User: The target is a c-type cytochrome from Rhodobacterales: MPETVDLSQGAALYAQNCATCHGAELEGQPDWRTPGADGILPAPPHDDTGHTWHHSDAVLYNYTALGGDEVMARMGVTFDSGMPGFADSLTPQEIWNILAYIRSTWPDRIQEIQAVRTEAEISARGDR
The starting minibinder is: SPRFESFLAMFRRAKMTPEAMRRFARRYERSVEEAQRRLGRELTEEEYEEVFRDVFLDMFGPI

Modelled complex:
């Protein structure tokens, strides 16, 4: 995550781009662990009741930028995701501002757990 | 259960490489072992289903 982020812009962009699916209060869709009639998984919560905080900054960024279909394909899974990619309509900094906003809503303990995931991934990939 | 059957229908439509399937299976087994350790007992059938679904969603579902 960049050293500098704009939380106010992140909140506004979340409301404009994410809240329709993930909820204005980050609560997600009802019964989000169960596919709908179309076979598509509903949007999970982005608060601490979901699983957003289980993932590193890089994973969160790539999922938001590329969308679910592309990310899953890179992992060896062909799967109809309901999450579009935003790289065509949002700049990298704007995506980071959204993610920083989401993170800022989590309890401090959850933020720390997620930060450890990010640090562990950097160490494993950096190997310097 | 009806929710798990809906999940299984989606799971069957997903096409996974052998490598992705092995990664999923290993993580599922590890999660089952951790849950059993925490509870001090073997999981019920419903609990196995919940772990299966939660592991898949965590690895491959929307985040």
Where do they meet?

Reply: Binder helix 1 lies against target D31 and P35, and the following loop runs along target G76 to T78. Helix 3 and the tail reach target R33, L41, a histidine cluster (H51, H54, H55) and a hydrophobic patch around Y63, M72 and V77. All structures and binding outcomes here come from computation, not measurement.

User: The starting design is the current lead. Would R3→K with E29→R likely compromise its hold?

Reply: Unlikely; the predicted hold stays about the same. Lysine preserves the salt bridge to target D31, though not arginine's packing, and binder position 29 makes no lasting contact either way. Substitutions carry forward only when they improve on the current lead, so these are dropped.

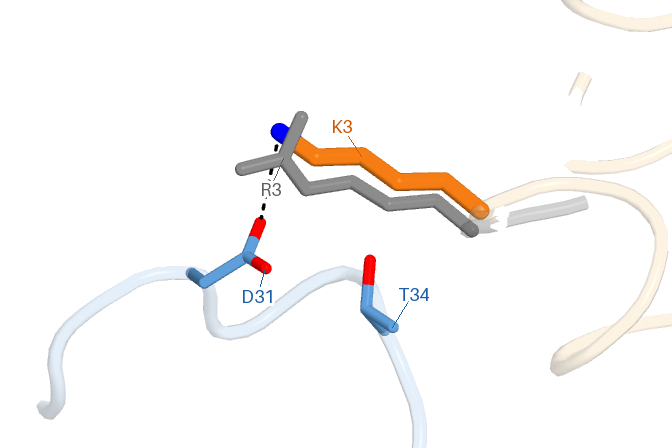
R3→K near target D31 and T34, with the old side chain gray, the new one orange and target residues blue. Throughout, dashed lines are the polar contacts of just the one model drawn; the discussion ignores those that don't recur across predictions.

User: Does the variant with A14→E and D58→S bind less well?

Reply: Yes, it is predicted to. Binder A14 only grazes target V77 to F79, while D58 hydrogen-bonds to target H54 and H55. Serine may serve those histidines poorly, but the variant has no reliable pose, and either substitution could be responsible.

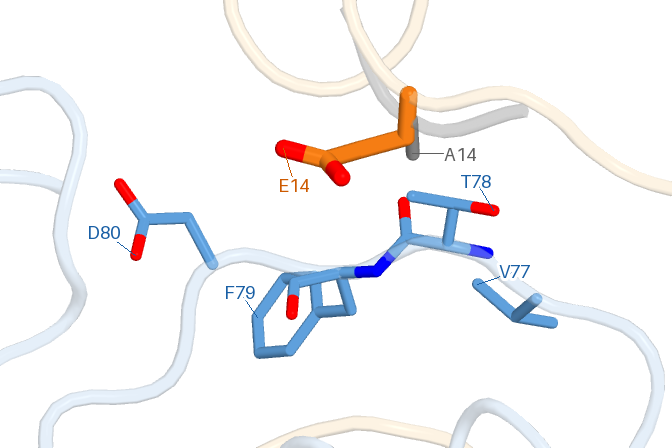
A14→E beside target V77, T78 and F79.

User: Do K15→H and I63→N enhance affinity?

Reply: No, computed affinity is comparable. Binder position 15 bonds to target T78 through its backbone, which histidine preserves. Asparagine still rests on target Y63 but gives up isoleucine's contacts with target T52, H55, V59 and L60, apparently at little cost.

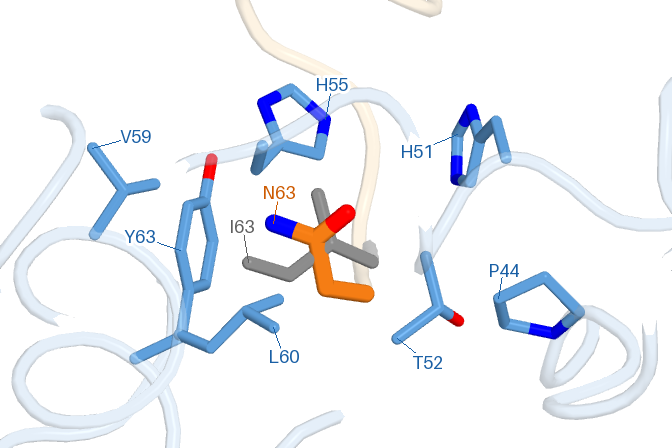
I63→N among target T52, H55, V59, L60 and Y63.

User: Would S6→V with D54→A make a stronger or weaker candidate?

Reply: Neither; it is modelled as equivalent. Valine packs against target T34 and P35, which serine only brushes, while alanine loses the salt bridge to target R33. The effects may cancel, or both may be small.

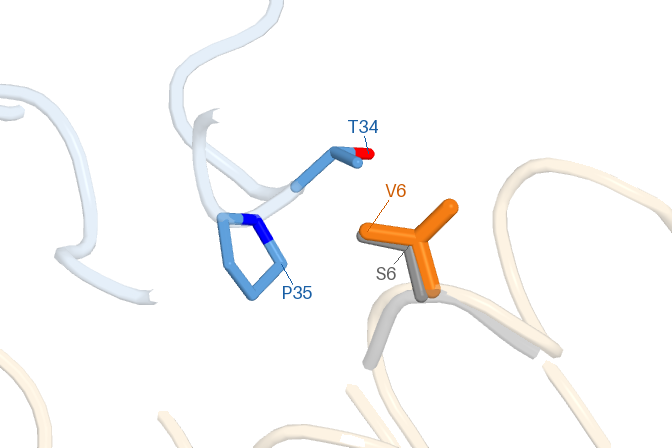
S6→V beside target T34 and P35.

User: After S6→I and F60→L, does binding go down?

Reply: No, predicted binding stays level. Isoleucine settles against target P35. Leucine keeps phenylalanine's contacts with target M72 and V77 but loses M75, suggesting that this patch does not require an aromatic ring.

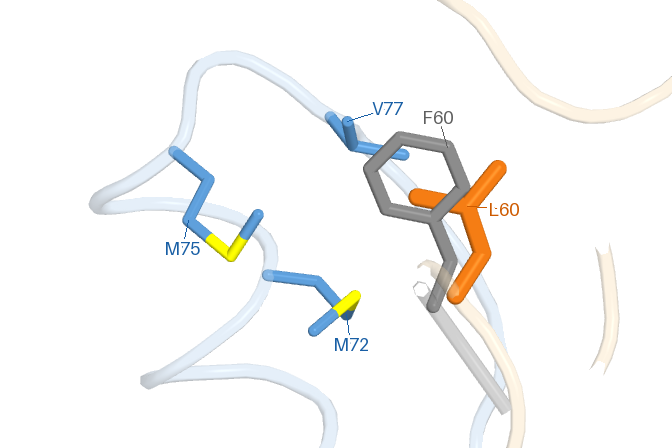
F60→L near target M72, M75 and V77.

User: Tag F7→Y with D58→E: better, worse or tie.

Reply: Worse, by prediction. In the current lead, binder F7 skims target R33 and P35, and D58 engages the target histidines. The variant cannot be placed confidently, so contacts cannot show whether the added hydroxyl or the longer acid is at fault.

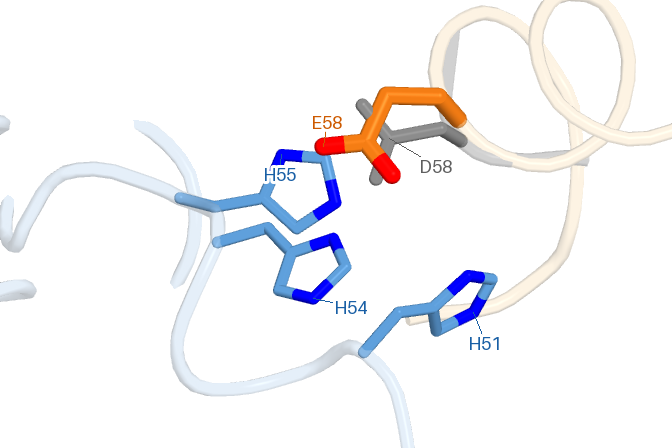
D58→E beside target H51, H54 and H55.

User: Would A14→M with L57→K compromise the hold?

Reply: Yes, a looser hold is expected. Binder L57 lies against target R33 and L41, where lysine would bring like charges together, and methionine might crowd the target loop around T78. Both are inferences, since no dependable pose emerges.

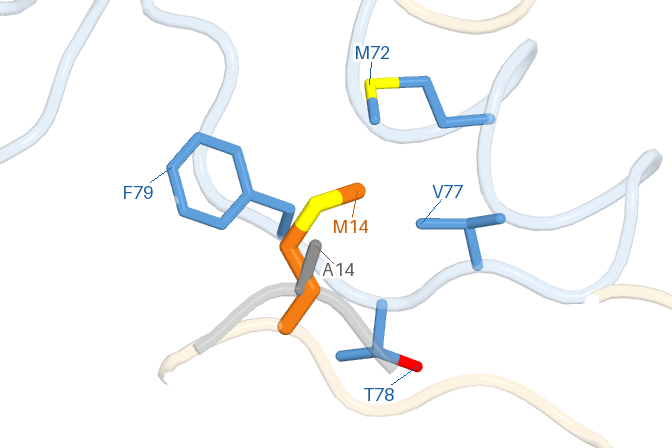
A14→M near target M72, V77, T78 and F79.

User: Does the variant with R3→K and L57→N bind less well?

Reply: No, just as well in the model. Lysine again pairs with target D31. Asparagine retains leucine's packing against target R33 and L41 and adds a hydrogen bond to the R33 backbone, so a neutral polar residue can fit here.

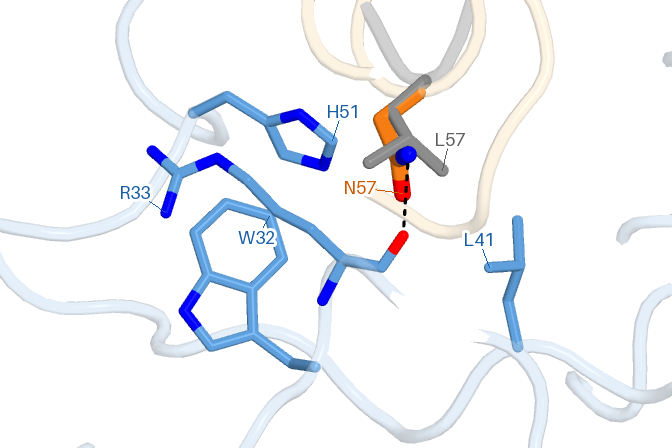
L57→N beside target R33 and L41.

User: Do F7→W and M59→L enhance affinity?

Reply: No, predicted affinity is diminished. Binder F7 has little contact with the target, and M59 only grazes target M72 and M75. Such light contacts do not explain the loss, and the variant's placement is uncertain.

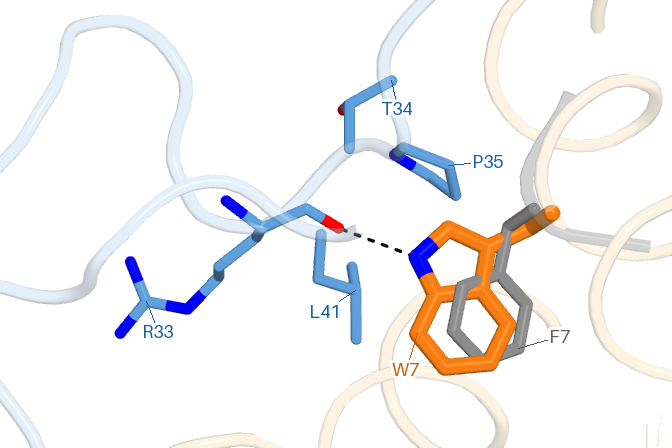
F7→W near target R33, T34, P35 and L41.

User: Is the candidate stronger or weaker with R53→M and D54→R?

Reply: Neither; it computes as equivalent. Both positions let go of target R33, losing packing and a salt bridge. Binder R3 trades its bridge to target D31 for contacts with R33, which may compensate.

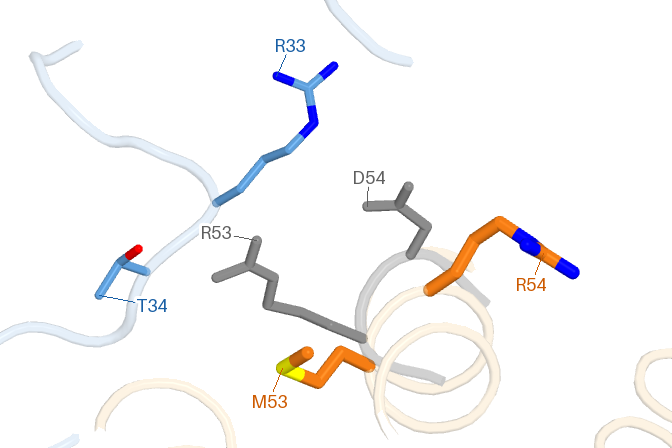
R53→M and D54→R near target R33 and T34.

User: Does binding drop after R3→K and R13→A?

Reply: No, it is expected to stay level. Lysine maintains the charge pair with target D31 and also leans on T34. Binder position 13 hardly reaches target T78 before or after, so there seems little to lose.

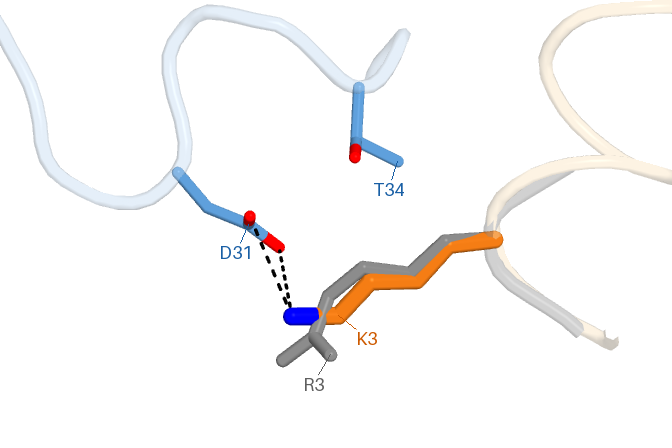
R3→K beside target D31 and T34.

User: Better, worse or tie for R13→E with L57→Y?

Reply: Worse, as modelled, with no trustworthy pose. Tyrosine may be too bulky for leucine's place against target R33 and L41, though the charge reversal on binder helix 1 could also contribute.

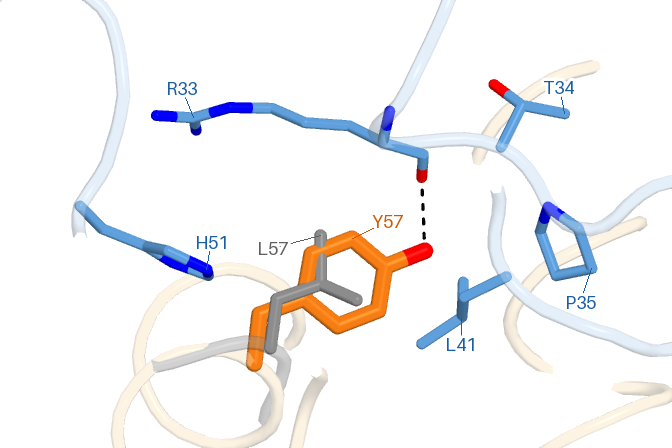
L57→Y among target R33, P35 and L41.

User: Would A20→Y with F60→Y weaken the hold?

Reply: Yes, that is the prediction. Binder A20 sits against target G76, probably leaving little room for a ring, and a hydroxyl on binder F60 may not suit target M72, M75 and V77. The pose is unresolved, and this round cannot separate the two.

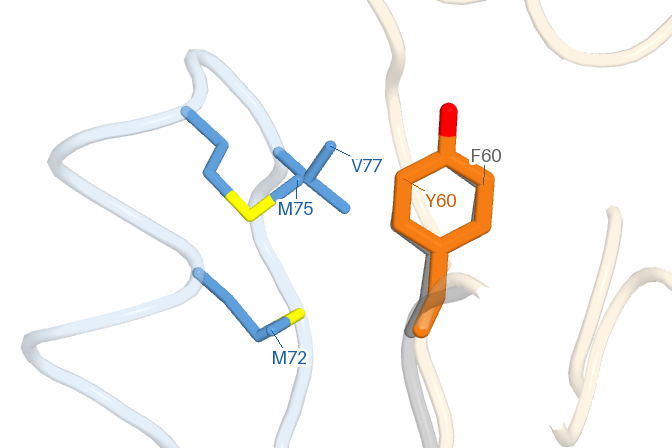
F60→Y beside target M72, M75 and V77.

User: Does F7→Y with L57→I show enhanced affinity?

Reply: No, computed affinity falls, and the binder finds no convincing placement. Isoleucine's branching may fit target R33 and L41 less well than leucine's. However, every variant enlarging binder F7 has fared worse, which casts suspicion on the tyrosine too.

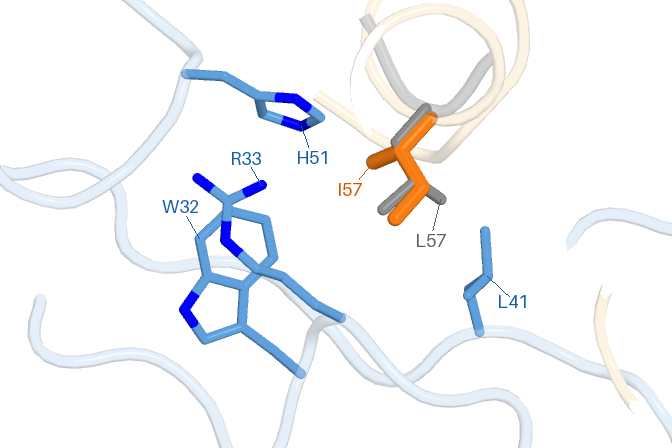
L57→I near target R33 and L41.

User: Would R3→A with R53→Q be stronger or weaker?

Reply: Neither, according to the prediction. Alanine forfeits the salt bridge to target D31, while glutamine replaces packing against target R33 with a hydrogen bond to its backbone. The bridge looks dispensable in this combination.

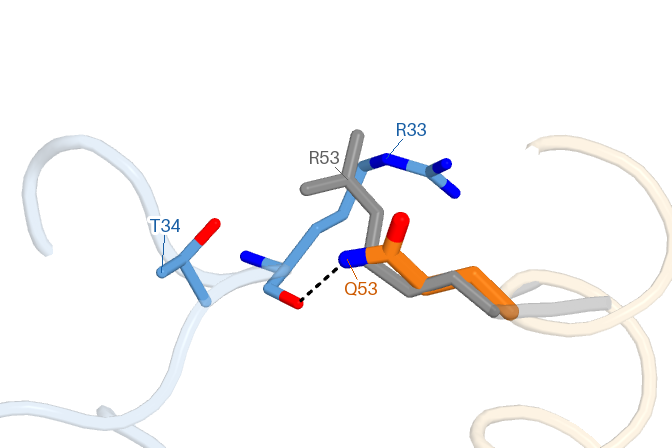
R53→Q beside target R33 and T34.

User: After D58→E and G61→N, does binding go down?

Reply: No, predicted binding goes up by a large margin, and this variant becomes the current lead. The longer glutamate hydrogen-bonds to target H51 as well as H54. Where glycine offers a backbone bond to target Y63, asparagine packs against target L41 and bonds to H51 through its backbone.

The tail also rearranges: binder P62 moves from target L41 and P44 to H55 and Y63, and binder I63 loses its bond to target T52. A closer fit around the histidines plausibly explains the gain. Neither substitution earns the credit alone, especially as D58→E fares worse alongside F7→Y.

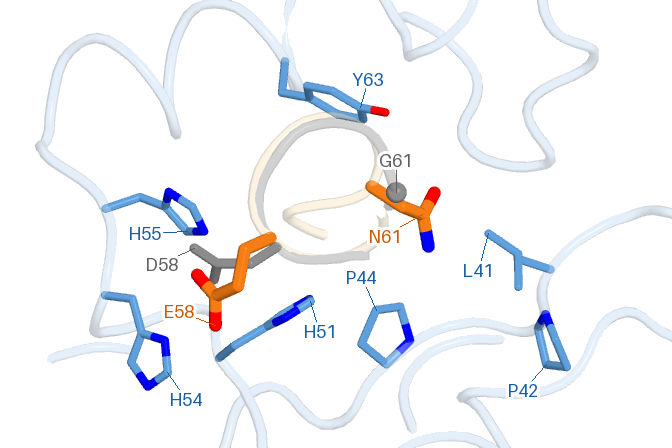
D58→E and G61→N among target L41, H51, H54, H55 and Y63.

User: Tag M16→S with F60→S against this new lead.

Reply: A predicted tie, so neither is kept. Binder position 16 loses its packing against target V77. At binder position 60, serine keeps the backbone bond to target Y63 and the M72 contact, exchanging M75 and V77 for F79. New hydrogen bonds from binder E58 and N61 may offset the lost bulk.

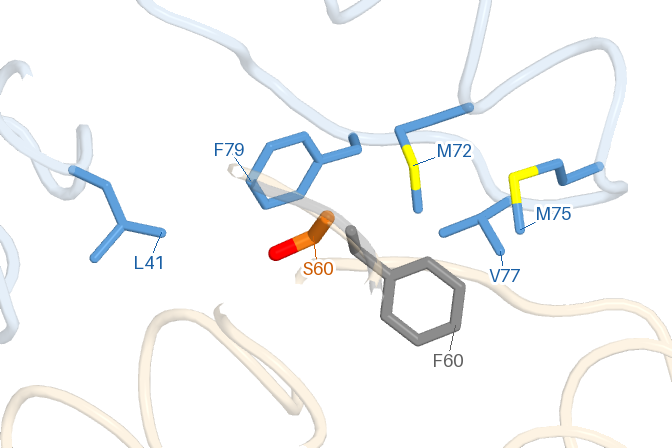
F60→S near target M72, M75, V77 and F79.

User: Would S6→A with A14→V compromise the hold?

Reply: Unlikely; the modelled hold tightens, and both join the current lead. Binder position 6 still only brushes target T34 and P35, while valine adds a faint contact with target V77 to those with T78 and F79. Binder E58 shifts a hydrogen bond from target H51 to H55, and binder M10 and F60 lose some packing. These contacts do not clearly explain the gain.

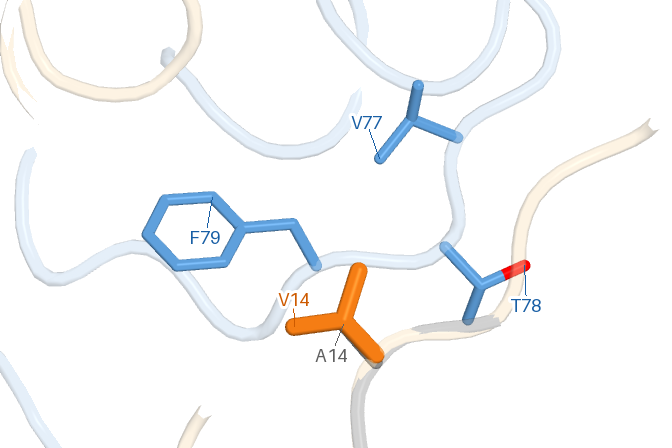
A14→V beside target V77, T78 and F79.

User: Which design is best overall?

Reply: The one carrying S6→A, A14→V, D58→E and G61→N, predicted to bind far better than the start, with a confidently modelled interface: SPRFEAFLAMFRRVKMTPEAMRRFARRYERSVEEAQRRLGRELTEEEYEEVFRDVFLEMFNPI

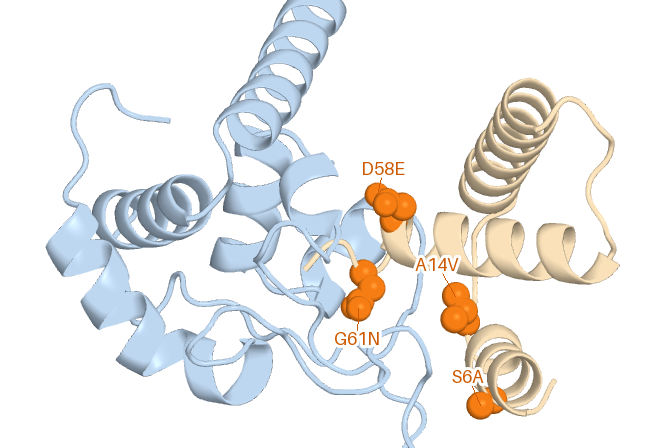
The final complex, with the target pale blue, the binder pale orange and side chains that differ from the start as orange spheres.

User: What does this target want from a binder?

Reply: The predictions chiefly favor binder E58 and N61 together: a long acid reaching the target histidines, and an amide lying against target L41 and F79, followed by binder P62 against target H55 and Y63. They also favor the small hydrophobic pair A6 and V14. Binder M10 supplies nonpolar packing against target P35 and L41, while the backbone at binder positions 15 and 17 pairs with target T78 and G76.

On the binder, position 57 accepts leucine or asparagine, position 60 tolerates smaller residues, and the charges at 3, 53 and 54 appear replaceable. The predictions disfavor variants with larger rings at 7, glutamate or methionine at 14, tyrosines at 20 and 60, serine at 58, or lysine, tyrosine or isoleucine at 57. Each warning comes from paired substitutions, so the blame on any one residue remains tentative.